User: I want to learn what makes a binder better against one target, a VOC family protein from Berkelbacteria bacterium. The binder is a 64-residue minibinder. Here are the starting sequences.
Target: MDSIVHFEIPVNVPKEAKKFYNEVFGWNISQWGQQEYWMAVTTEVDEQSQRPKNPGAINGGIFKREGVFKGPIVTIAVADIETALSKIEVAGGKKVRGKEPVGEMGWTAYFEDNQGNLMGLWQSKA
Starting design: DLKDITQEEILEALEKLYKKHPSKDIKSAIELVKNKDFRGSWIGMSIIEVNLGEFLKILKEVQQ

Modelled complex:
Amino acid sequence: MDSIVHFEIPVNVPKEAKKFYNEVFGWNISQWGQQEYWMAVTTEVDEQSQRPKNPGAINGGIFKREGVFKGPIVTIAVADIETALSKIEVAGGKKVRGKEPVGEMGWTAYFEDNQGNLMGLWQSKA
Amino acid sequence: DLKDITQEEILEALEKLYKKHPSKDIKSAIELVKNKDFRGSWIGMSIIEVNLGEFLKILKEVQQ
Repeated sequence: MDSIVHFEIPVNVPKEAKKFYNEVFGWNISQWGQQEYWMAVTTEVDEQSQRPKNPGAINGGIFKREGVFKGPIVTIAVADIETALSKIEVAGGKKVRGKEPVGEMGWTAYFEDNQGNLMGLWQSKA
Repeated sequence: DLKDITQEEILEALEKLYKKHPSKDIKSAIELVKNKDFRGSWIGMSIIEVNLGEFLKILKEVQQ
């Protein structure tokens, strides 16, 4: 079973979105570097485990809307991105962006499901 | 509550975290931030959660 581990929300006006999610849901949103990208911390972290206190809670990113990113995206962790992309193609989805490295931490990819939704993939480096 | 976080603040916090917990994941995050790949660095750190709670505590101190 492959779990959701991250989310990304494209926004038109980042400062307004930051205020909205902070005021309505208590998210801690801070610009991450000098680019149009914000970390969104949605849960307290248990100091002992260094994991979210609420099982199943995930953190995410907020960024200025551009390109193919039309709406919220969830990222699914898989054992192997190429295997997942092959299964996706057989099941009626399609690759949108292929496997790309994230430093030495892992890889990302993006696909469209058979319903037209843009989705993310993550593969951790072993 | 964190303020908006500069490249320099992220690097200082990651360097401090690395000294306490040397790992190739933290080193990779440092290199991504140095190369201004801010989205990639956060995606990786968010998913792997390598001492995320301690990192956020250090970052808050760096901003003081």
How does the starting design sit?

Expert: Its third helix does much of the work. There, the binder's W42 lies among the target's W32, Y37, M39 and V41, and its side chain hydrogen-bonds to the backbone of G60. Beside it, I43 and I47 meet the target's H6 and W122, while R39 forms a salt bridge with E8. F38 covers the target's W32, G33 and Q35. At the binder's N-terminal end, I5 pairs backbone to backbone with the target's Q31 and G33, and D4 forms a salt bridge with K18. Helix 2 reaches the target's V102 and G103 through L32, and helix 4 adds F55 against W32 and L56 against M39 and V41. All of this, structures and rankings alike, is a prediction model's reading of the interface, not a laboratory measurement.

User: Start with the loop after helix 3. Does the E49Q design lose affinity for the target?

Expert: No, predicted affinity is about the same, so the starting design remains the best design so far. The binder's E49 forms a salt bridge with the target's R51. Q49 has no charge to offer and instead rests against P52. The likely reading is that this salt bridge adds little to the predicted binding.

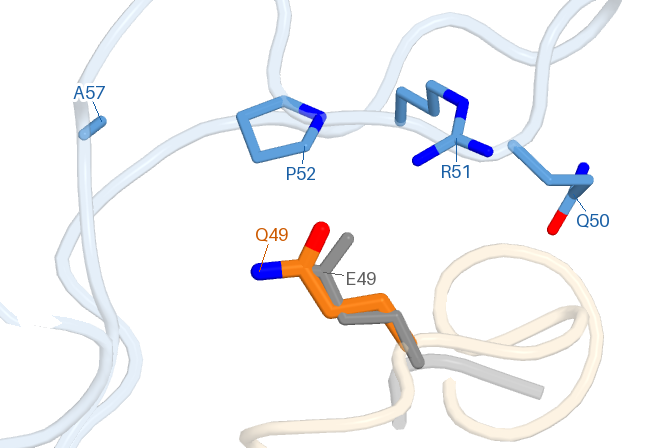
Close-up of E49Q, with the old side chain in gray, the new one in orange and the target's Q50, R51, P52 and A57 in blue. Dashes in these pictures mark polar contacts in a single prediction; only those that persist from model to model count as bonds in the text.

User: Now three substitutions together: L2F and I5V in the N-terminal loop, and F38S at the start of helix 3. Is this design likely to be stickier toward the target?

Expert: No, it is predicted to be less sticky, and it is not carried forward. V5 keeps its backbone pairing with the target's Q31 and G33 but loses the side-chain contacts I5 made with S30, W32 and M39. F2 gives up a backbone hydrogen bond to S30 for light contacts nearby. S38 gains hydrogen bonds around W32 and Q35 but no longer touches G33. Lost greasy surface may explain the drop, though the trio can't say which substitution matters most.

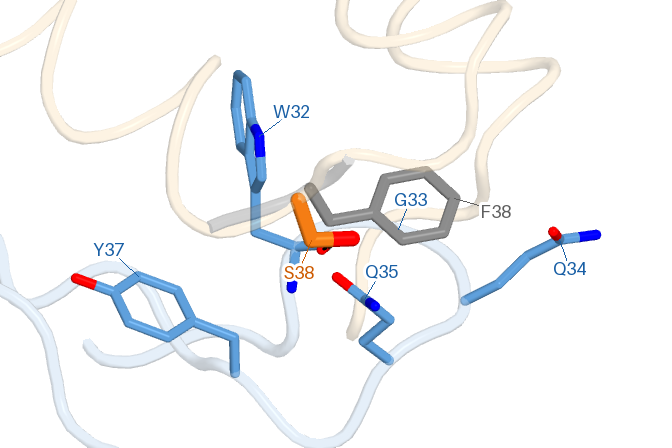
Close-up of F38S, with the target's W32, G33, Q34, Q35 and Y37 drawn.

User: W42 sits mid-helix 3, facing the target. How should the W42Y design rank against the best design so far?

Expert: Below it, by prediction, so W42 stays. The tryptophan touches the target's W32, Y37, M39 and V41 and hydrogen-bonds to the backbone of G60. With Y42 the model gives no reliable placement, so the new contacts can't be read. Tyrosine is also aromatic but smaller, and it may fill this site less well.

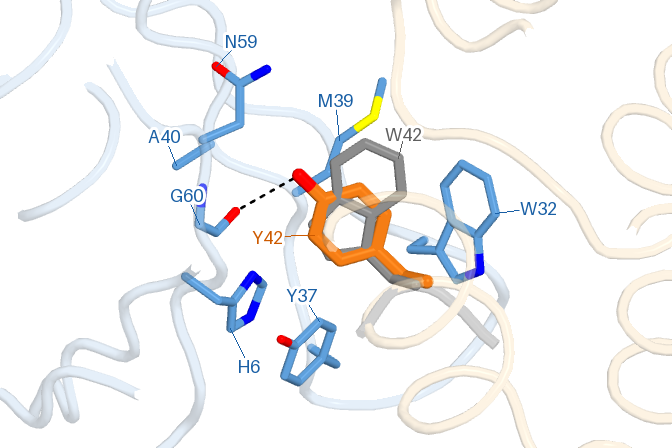
Close-up of W42Y, with the target's H6, W32, Y37, M39, A40, N59 and G60 drawn.

User: Back to position 38, this time alone. Is F38T harmful or helpful?

Expert: Harmful, according to the prediction, and F38 is kept. T38 still touches the target's W32, G33 and Q35, and its backbone still hydrogen-bonds to W32. The salt bridge between the binder's E49 and the target's R51 disappears, but E49Q suggests that this costs little. A plausible reason is size: threonine offers less greasy surface than phenylalanine, even when it reaches the same neighbors.

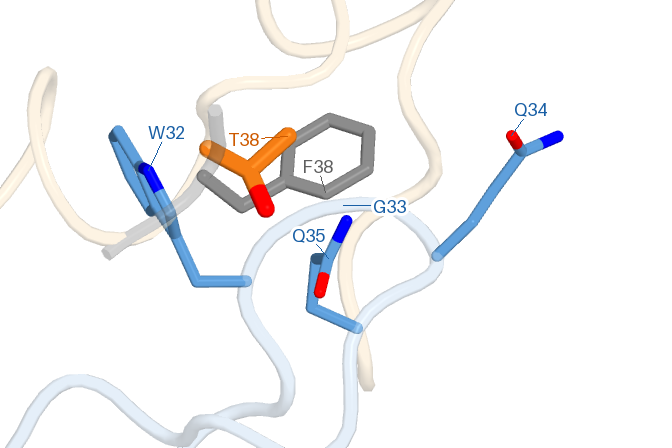
Close-up of F38T, with the target's W32, G33, Q34 and Q35 drawn.

User: L59 is on helix 4, near the edge of the contact area. Does the L59A design lose affinity?

Expert: No, affinity is predicted to hold about level, and the best design so far is unchanged. L59 only grazes the target's W32, and A59 has no lasting contact at all. The binder's I5 also loses its contacts with the target's S30 and M39 in this model. Since L59 contributes so little contact, trimming it probably removes little of value.

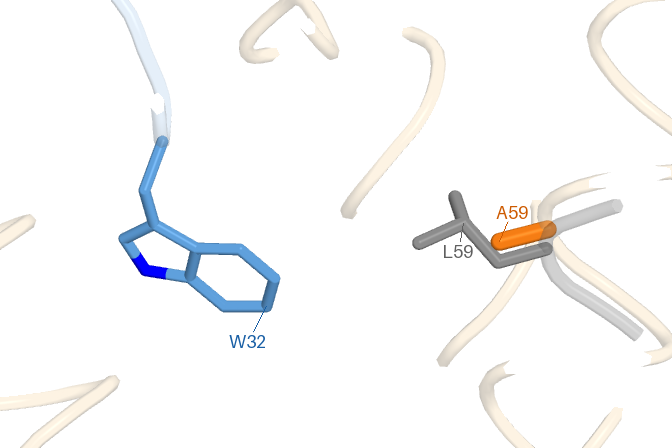
Close-up of L59A, with the target's W32 drawn.

User: Next, K3N in the N-terminal loop, L32S on helix 2 and I43Y on helix 3, all at once. Is the binder likely to become stickier?

Expert: No, less sticky by prediction, so all three are dropped. Before the change, K3 lies lightly by the target's S30, L32 rests on V102 and G103, and I43 meets H6 and W122. None of the three new side chains is placed reliably. Putting a polar serine where L32 meets V102 is one plausible cost, but the design doesn't separate it from the other two.

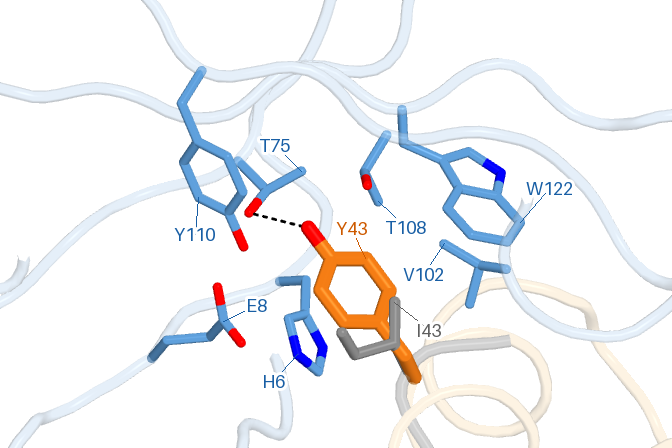
Close-up of I43Y, with the target's H6, E8, T75, V102, T108, Y110 and W122 drawn.

User: What about K3S by itself? How would it rank against the best design so far?

Expert: About level with it in the predictions, so there is no new best. S3 brushes the target's S30 much as K3 does. Elsewhere, the backbone of the binder's Q7 gains a hydrogen bond to the target's Q34, with no visible effect on the ranking. The lysine side chain has no strong partner here, which probably explains why losing it is tolerated.

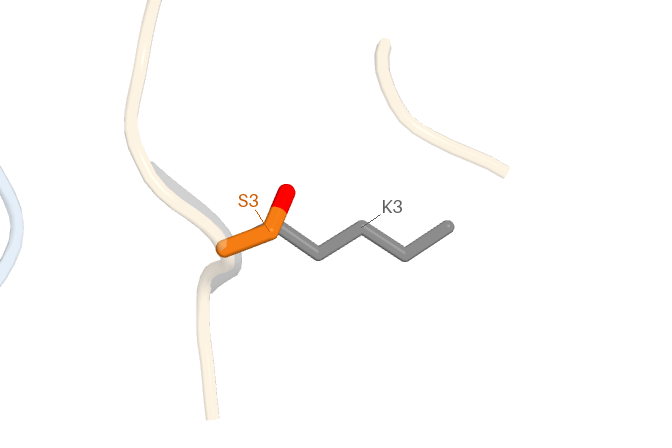
Close-up of K3S, where no target residue is close enough to be drawn.

User: Position 43 on helix 3 again, now alone: I43M. Harmful or helpful?

Expert: Helpful, the prediction says, and M43 is carried forward in a new best design so far. I43 touches the target's H6 and W122. M43 keeps both and adds E8 and T108. Methionine is longer and more flexible than isoleucine, so it can likely spread over more of this surface while staying greasy.

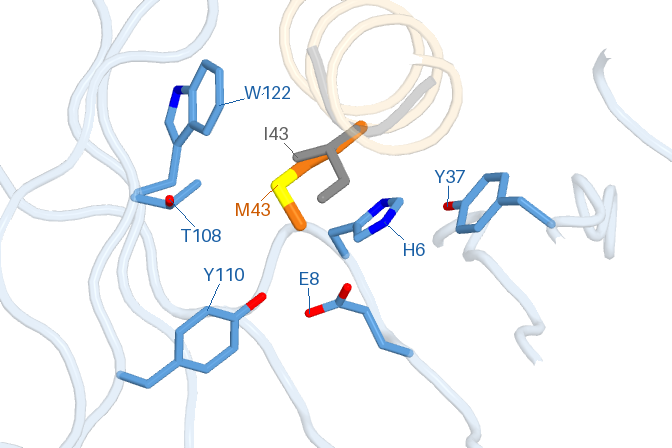
Close-up of I43M, with the target's H6, E8, Y37, T108, Y110 and W122 drawn.

User: Building on that, take I5Y in the N-terminal loop, L32A on helix 2 and S41L on helix 3 together. Does this design lose affinity?

Expert: Yes, a large loss is predicted, and the M43 design stays in front. I5 had contacts with the target's S30, W32 and M39, L32 had V102 and G103, and S41 hydrogen-bonded to W32. None of the replacements gets a trustworthy position. Two of them are bulkier than what they replace, so crowding is a fair suspicion, but the blame can't be divided.

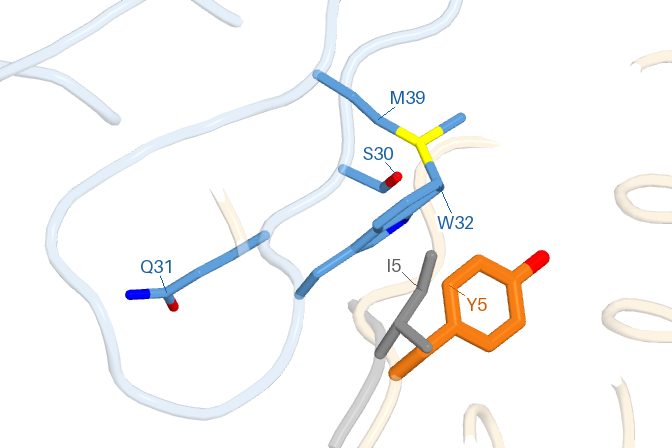
Close-up of I5Y, with the target's S30, Q31, W32 and M39 drawn.

User: T6 is the next residue along that loop. Is T6N likely to make the binder stickier?

Expert: Likely unchanged, so the best design so far stands. Both T6 and N6 make only light contact with the target's G33 and Q34. The backbone of the binder's K36 picks up a hydrogen bond to the target's Q35, again without a clear gain. One small polar side chain replaces another at a lightly used spot, which fits the flat result.

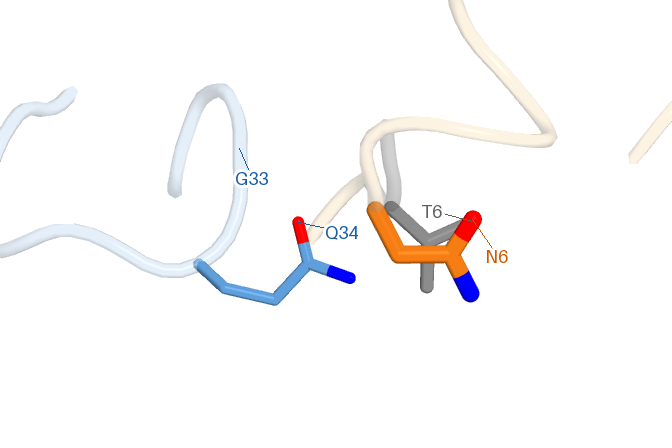
Close-up of T6N, with the target's G33 and Q34 drawn.

User: Now three polar substitutions: L2N in the N-terminal loop, A29N on helix 2 and L52Q at the start of helix 4. How should that design rank?

Expert: Far below the best design so far, by prediction, and nothing is kept. Yet new contacts do appear: N2 hydrogen-bonds to the backbone of the target's I29, N29 touches M105, and Q52 hydrogen-bonds to N59. Against that, the binder's M43 loses E8, M45 loses W32 and E49 loses its salt bridge with R51. Swapping two leucines for polar residues may cost more than the new hydrogen bonds return, though the three changes aren't separated.

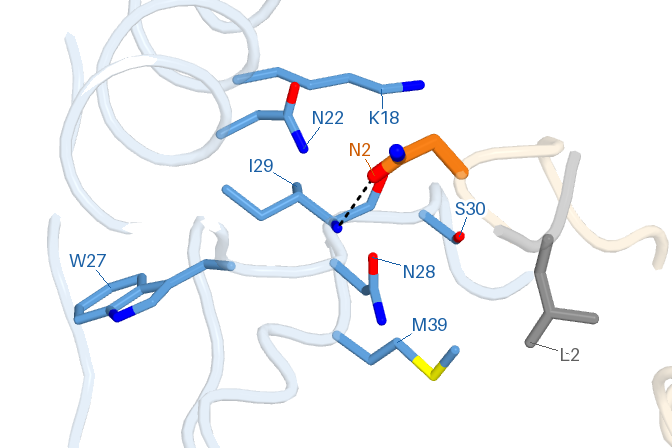
Close-up of L2N, with the target's K18, N22, W27, N28, I29, S30 and M39 drawn.

User: Another trio: L32I on helix 2, W42Q on helix 3 and E49P in the loop after it. Harmful or helpful?

Expert: Harmful, and by a wide margin in the prediction, so the best design so far is untouched. None of the new side chains is placed with confidence. W42Q is a reasonable suspect, since it removes an aromatic side chain from among the target's W32, Y37, M39 and V41. Proline can also disturb a backbone, so E49P isn't cleared.

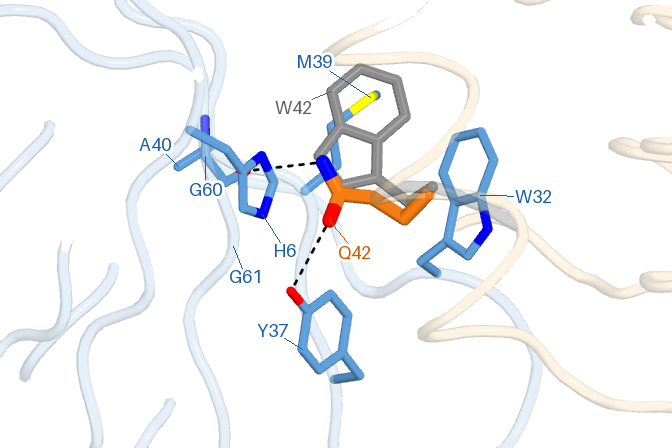
Close-up of W42Q, with the target's H6, W32, Y37, M39, A40, G60 and G61 drawn.

User: Then Q7H on helix 1, R39S on helix 3 and F55L on helix 4. Does the design lose affinity with these?

Expert: Yes, a large loss is predicted, and all three are set aside. R39 forms a salt bridge with the target's E8, hydrogen-bonds to Y110 and lies against Y37. F55 covers W32, and the backbone of Q7 hydrogen-bonds to Q34. The new contacts can't be read reliably. Serine has no charge to pair with E8, which may be part of the loss, but R39S isn't tested alone.

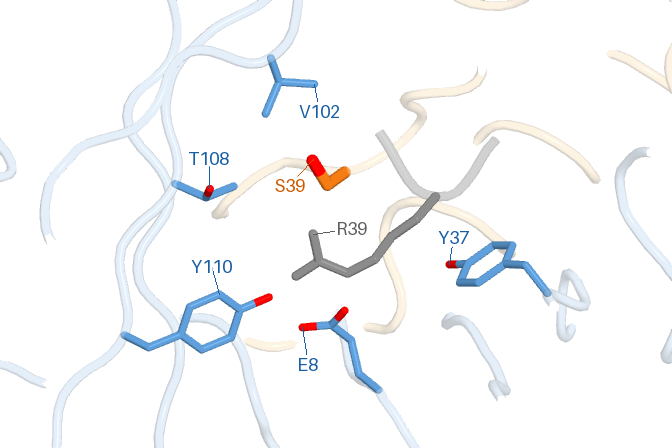
Close-up of R39S, laid onto the earlier design's pose, with the target's E8, Y37, V102, T108 and Y110 drawn.

User: Position 38 once more, keeping the ring: F38Y. Is it likely to be stickier?

Expert: No, likely less sticky, so F38 remains. Y38 touches the same target residues as F38, namely W32, G33 and Q35, and its backbone keeps the hydrogen bond to W32. The contacts don't explain the lower ranking.

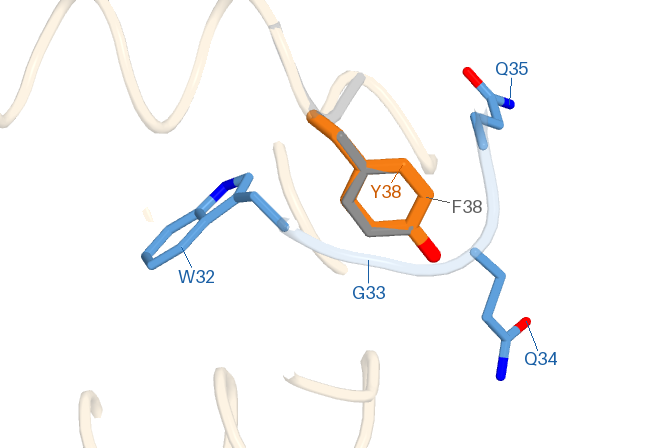
Close-up of F38Y on its own, with the target's W32, G33, Q34 and Q35 drawn.

User: And E49N, a shorter side chain in the loop after helix 3? How does it rank?

Expert: Level with the best design so far, as predicted, so the best is unchanged. N49 loses the salt bridge with the target's R51 and only skims S49 and Q50. The backbone of the binder's K3 gains a hydrogen bond to the target's S30. Together with E49Q, this suggests that a charge at position 49 isn't essential.

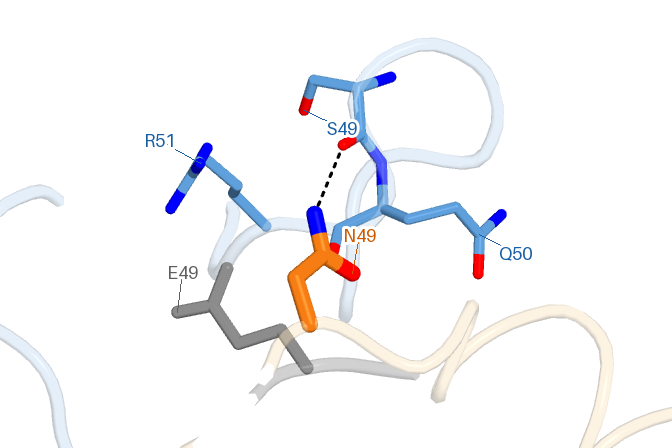
Close-up of E49N, with the target's S49, Q50 and R51 drawn.

User: D25 is on helix 2. Is D25L harmful or helpful?

Expert: Harmful, and severely so in the prediction, so D25 stays. That is surprising from the contacts, because D25 lies only lightly against the target's E104 and M105. L25 has no dependable placement, and the contacts don't account for so large a drop.

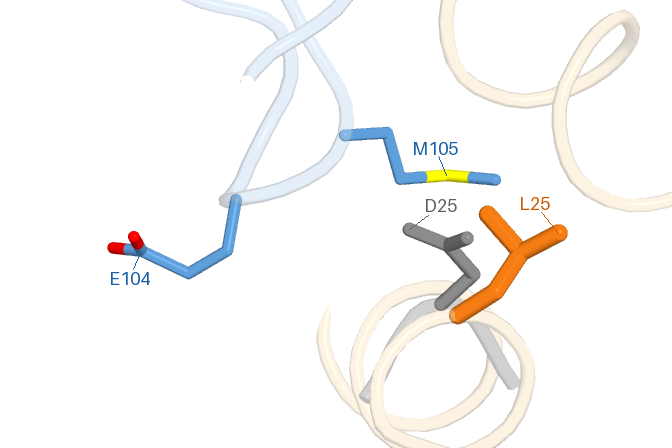
Close-up of D25L, laid onto the earlier design's pose, with the target's E104 and M105 drawn.

User: Next is a trio: I10L on helix 1, with F38Y and I48N on helix 3. Does this design lose affinity?

Expert: No, it is predicted to gain affinity, and all three substitutions join M43 in the new best design so far. L10 still meets the target's W32, and Y38 keeps W32, G33 and Q35 but drops its backbone hydrogen bond. N48 trades I48's contacts with M105 and W122 for a hydrogen bond to S124, a polar match that may help. F38Y ranked lower alone, so it doesn't earn the credit by itself; how the gain divides is unknown.

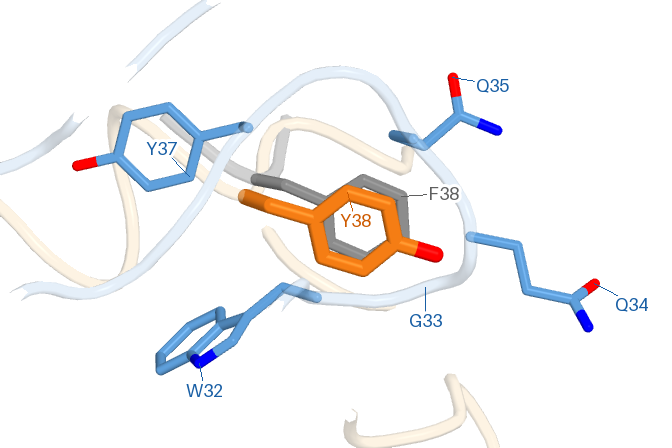
Close-up of F38Y within the trio, with the target's W32, G33, Q34, Q35 and Y37 drawn.

User: From there, S41A, one turn of small side chain on helix 3. Is it likely to be stickier?

Expert: Yes, likely stickier, and A41 is carried forward in another new best. S41 makes only slight contact with the target's W32 and M105 in this background, and A41 does the same. The binder's S46 regains a hydrogen bond to the target's H6. Alanine also removes a hydroxyl that had no hydrogen bond to the target here, which may suit a spot beside two greasy residues.

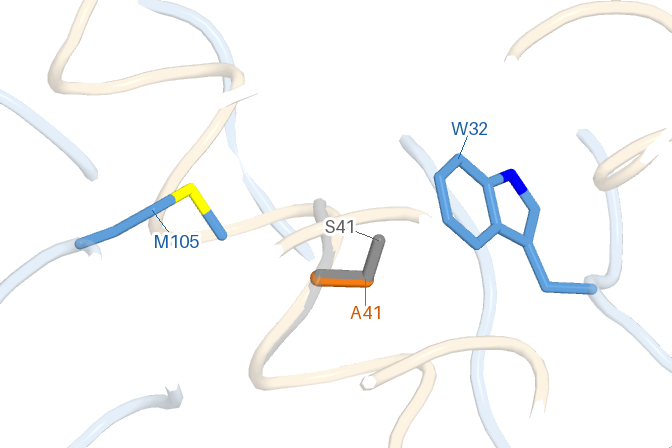
Close-up of S41A, with the target's W32 and M105 drawn.

User: Now L10I on helix 1, L32I on helix 2 and Y38M on helix 3 together. How should this design rank?

Expert: Below the best design so far, by prediction, so it is not adopted. Yet the contacts look well kept: I10 still meets the target's W32, I32 adds M105 to V102 and G103, and M38 holds W32, G33 and Q35. The binder's W42 does lose its contact with N59. The loss of an aromatic ring at 38 may contribute, but the trio leaves that open.

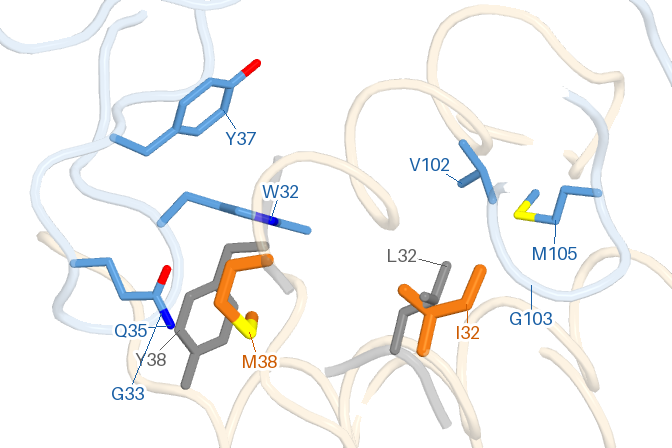
Close-up of Y38M and L32I, with the target's W32, G33, Q35, Y37, V102, G103 and M105 drawn.

User: Which design comes out on top overall?

Expert: The one carrying I10L, F38Y, S41A, I43M and I48N. It is predicted to rank far better than the starting design, with a confidently modelled interface.
Final design: DLKDITQEELLEALEKLYKKHPSKDIKSAIELVKNKDYRGAWMGMSINEVNLGEFLKILKEVQQ

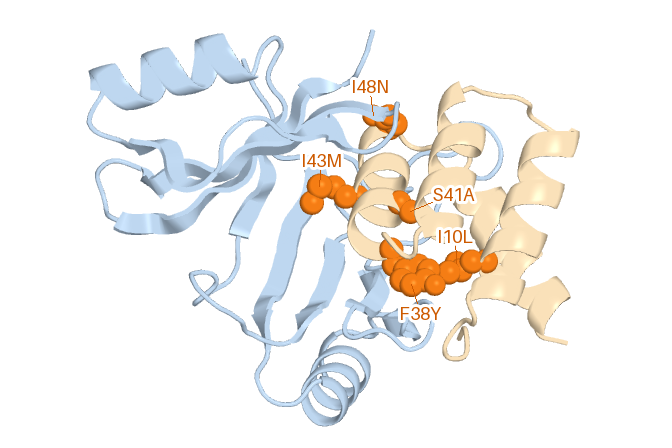
The whole final complex, with the target in pale blue, the binder in pale orange and the side chains that differ from the start as orange spheres.

User: So what does this target want from a binder?

Expert: The predictions favor a greasy, well-filled helix 3 with a few polar partners at its edges. At position 42, they favor tryptophan against the target's W32, Y37, M39 and V41; even tyrosine ranks lower. At 43, a long, flexible methionine suits the surface around H6, E8, T108 and W122. At 41, small alanine ranks above serine.

Position 38 covers the target's W32, G33 and Q35. Threonine is too little there, while the choice between phenylalanine and tyrosine seems to depend on the rest of the design. Asparagine at 48 can hydrogen-bond to the target's S124, and leucine at 10 meets W32, but both arrived in a group, so their separate value is unproven.

Keep R39 opposite the target's E8, and greasy residues at 2, 5, 32 and 55. Every design that changed one of these ranked lower, but always with other substitutions, so that advice is cautious. Keep D25 too: leucine there is predicted to be very costly, for reasons the contacts don't show.

Positions 3, 6, 49 and 59 are more forgiving. K3S, T6N, E49Q, E49N and L59A all rank about level, though that doesn't clear every residue at those sites. Above all, avoid shrinking the central aromatic at 42, and don't judge a design by counting new hydrogen bonds: the polar trio at 2, 29 and 52 gained several and was still predicted to bind far worse.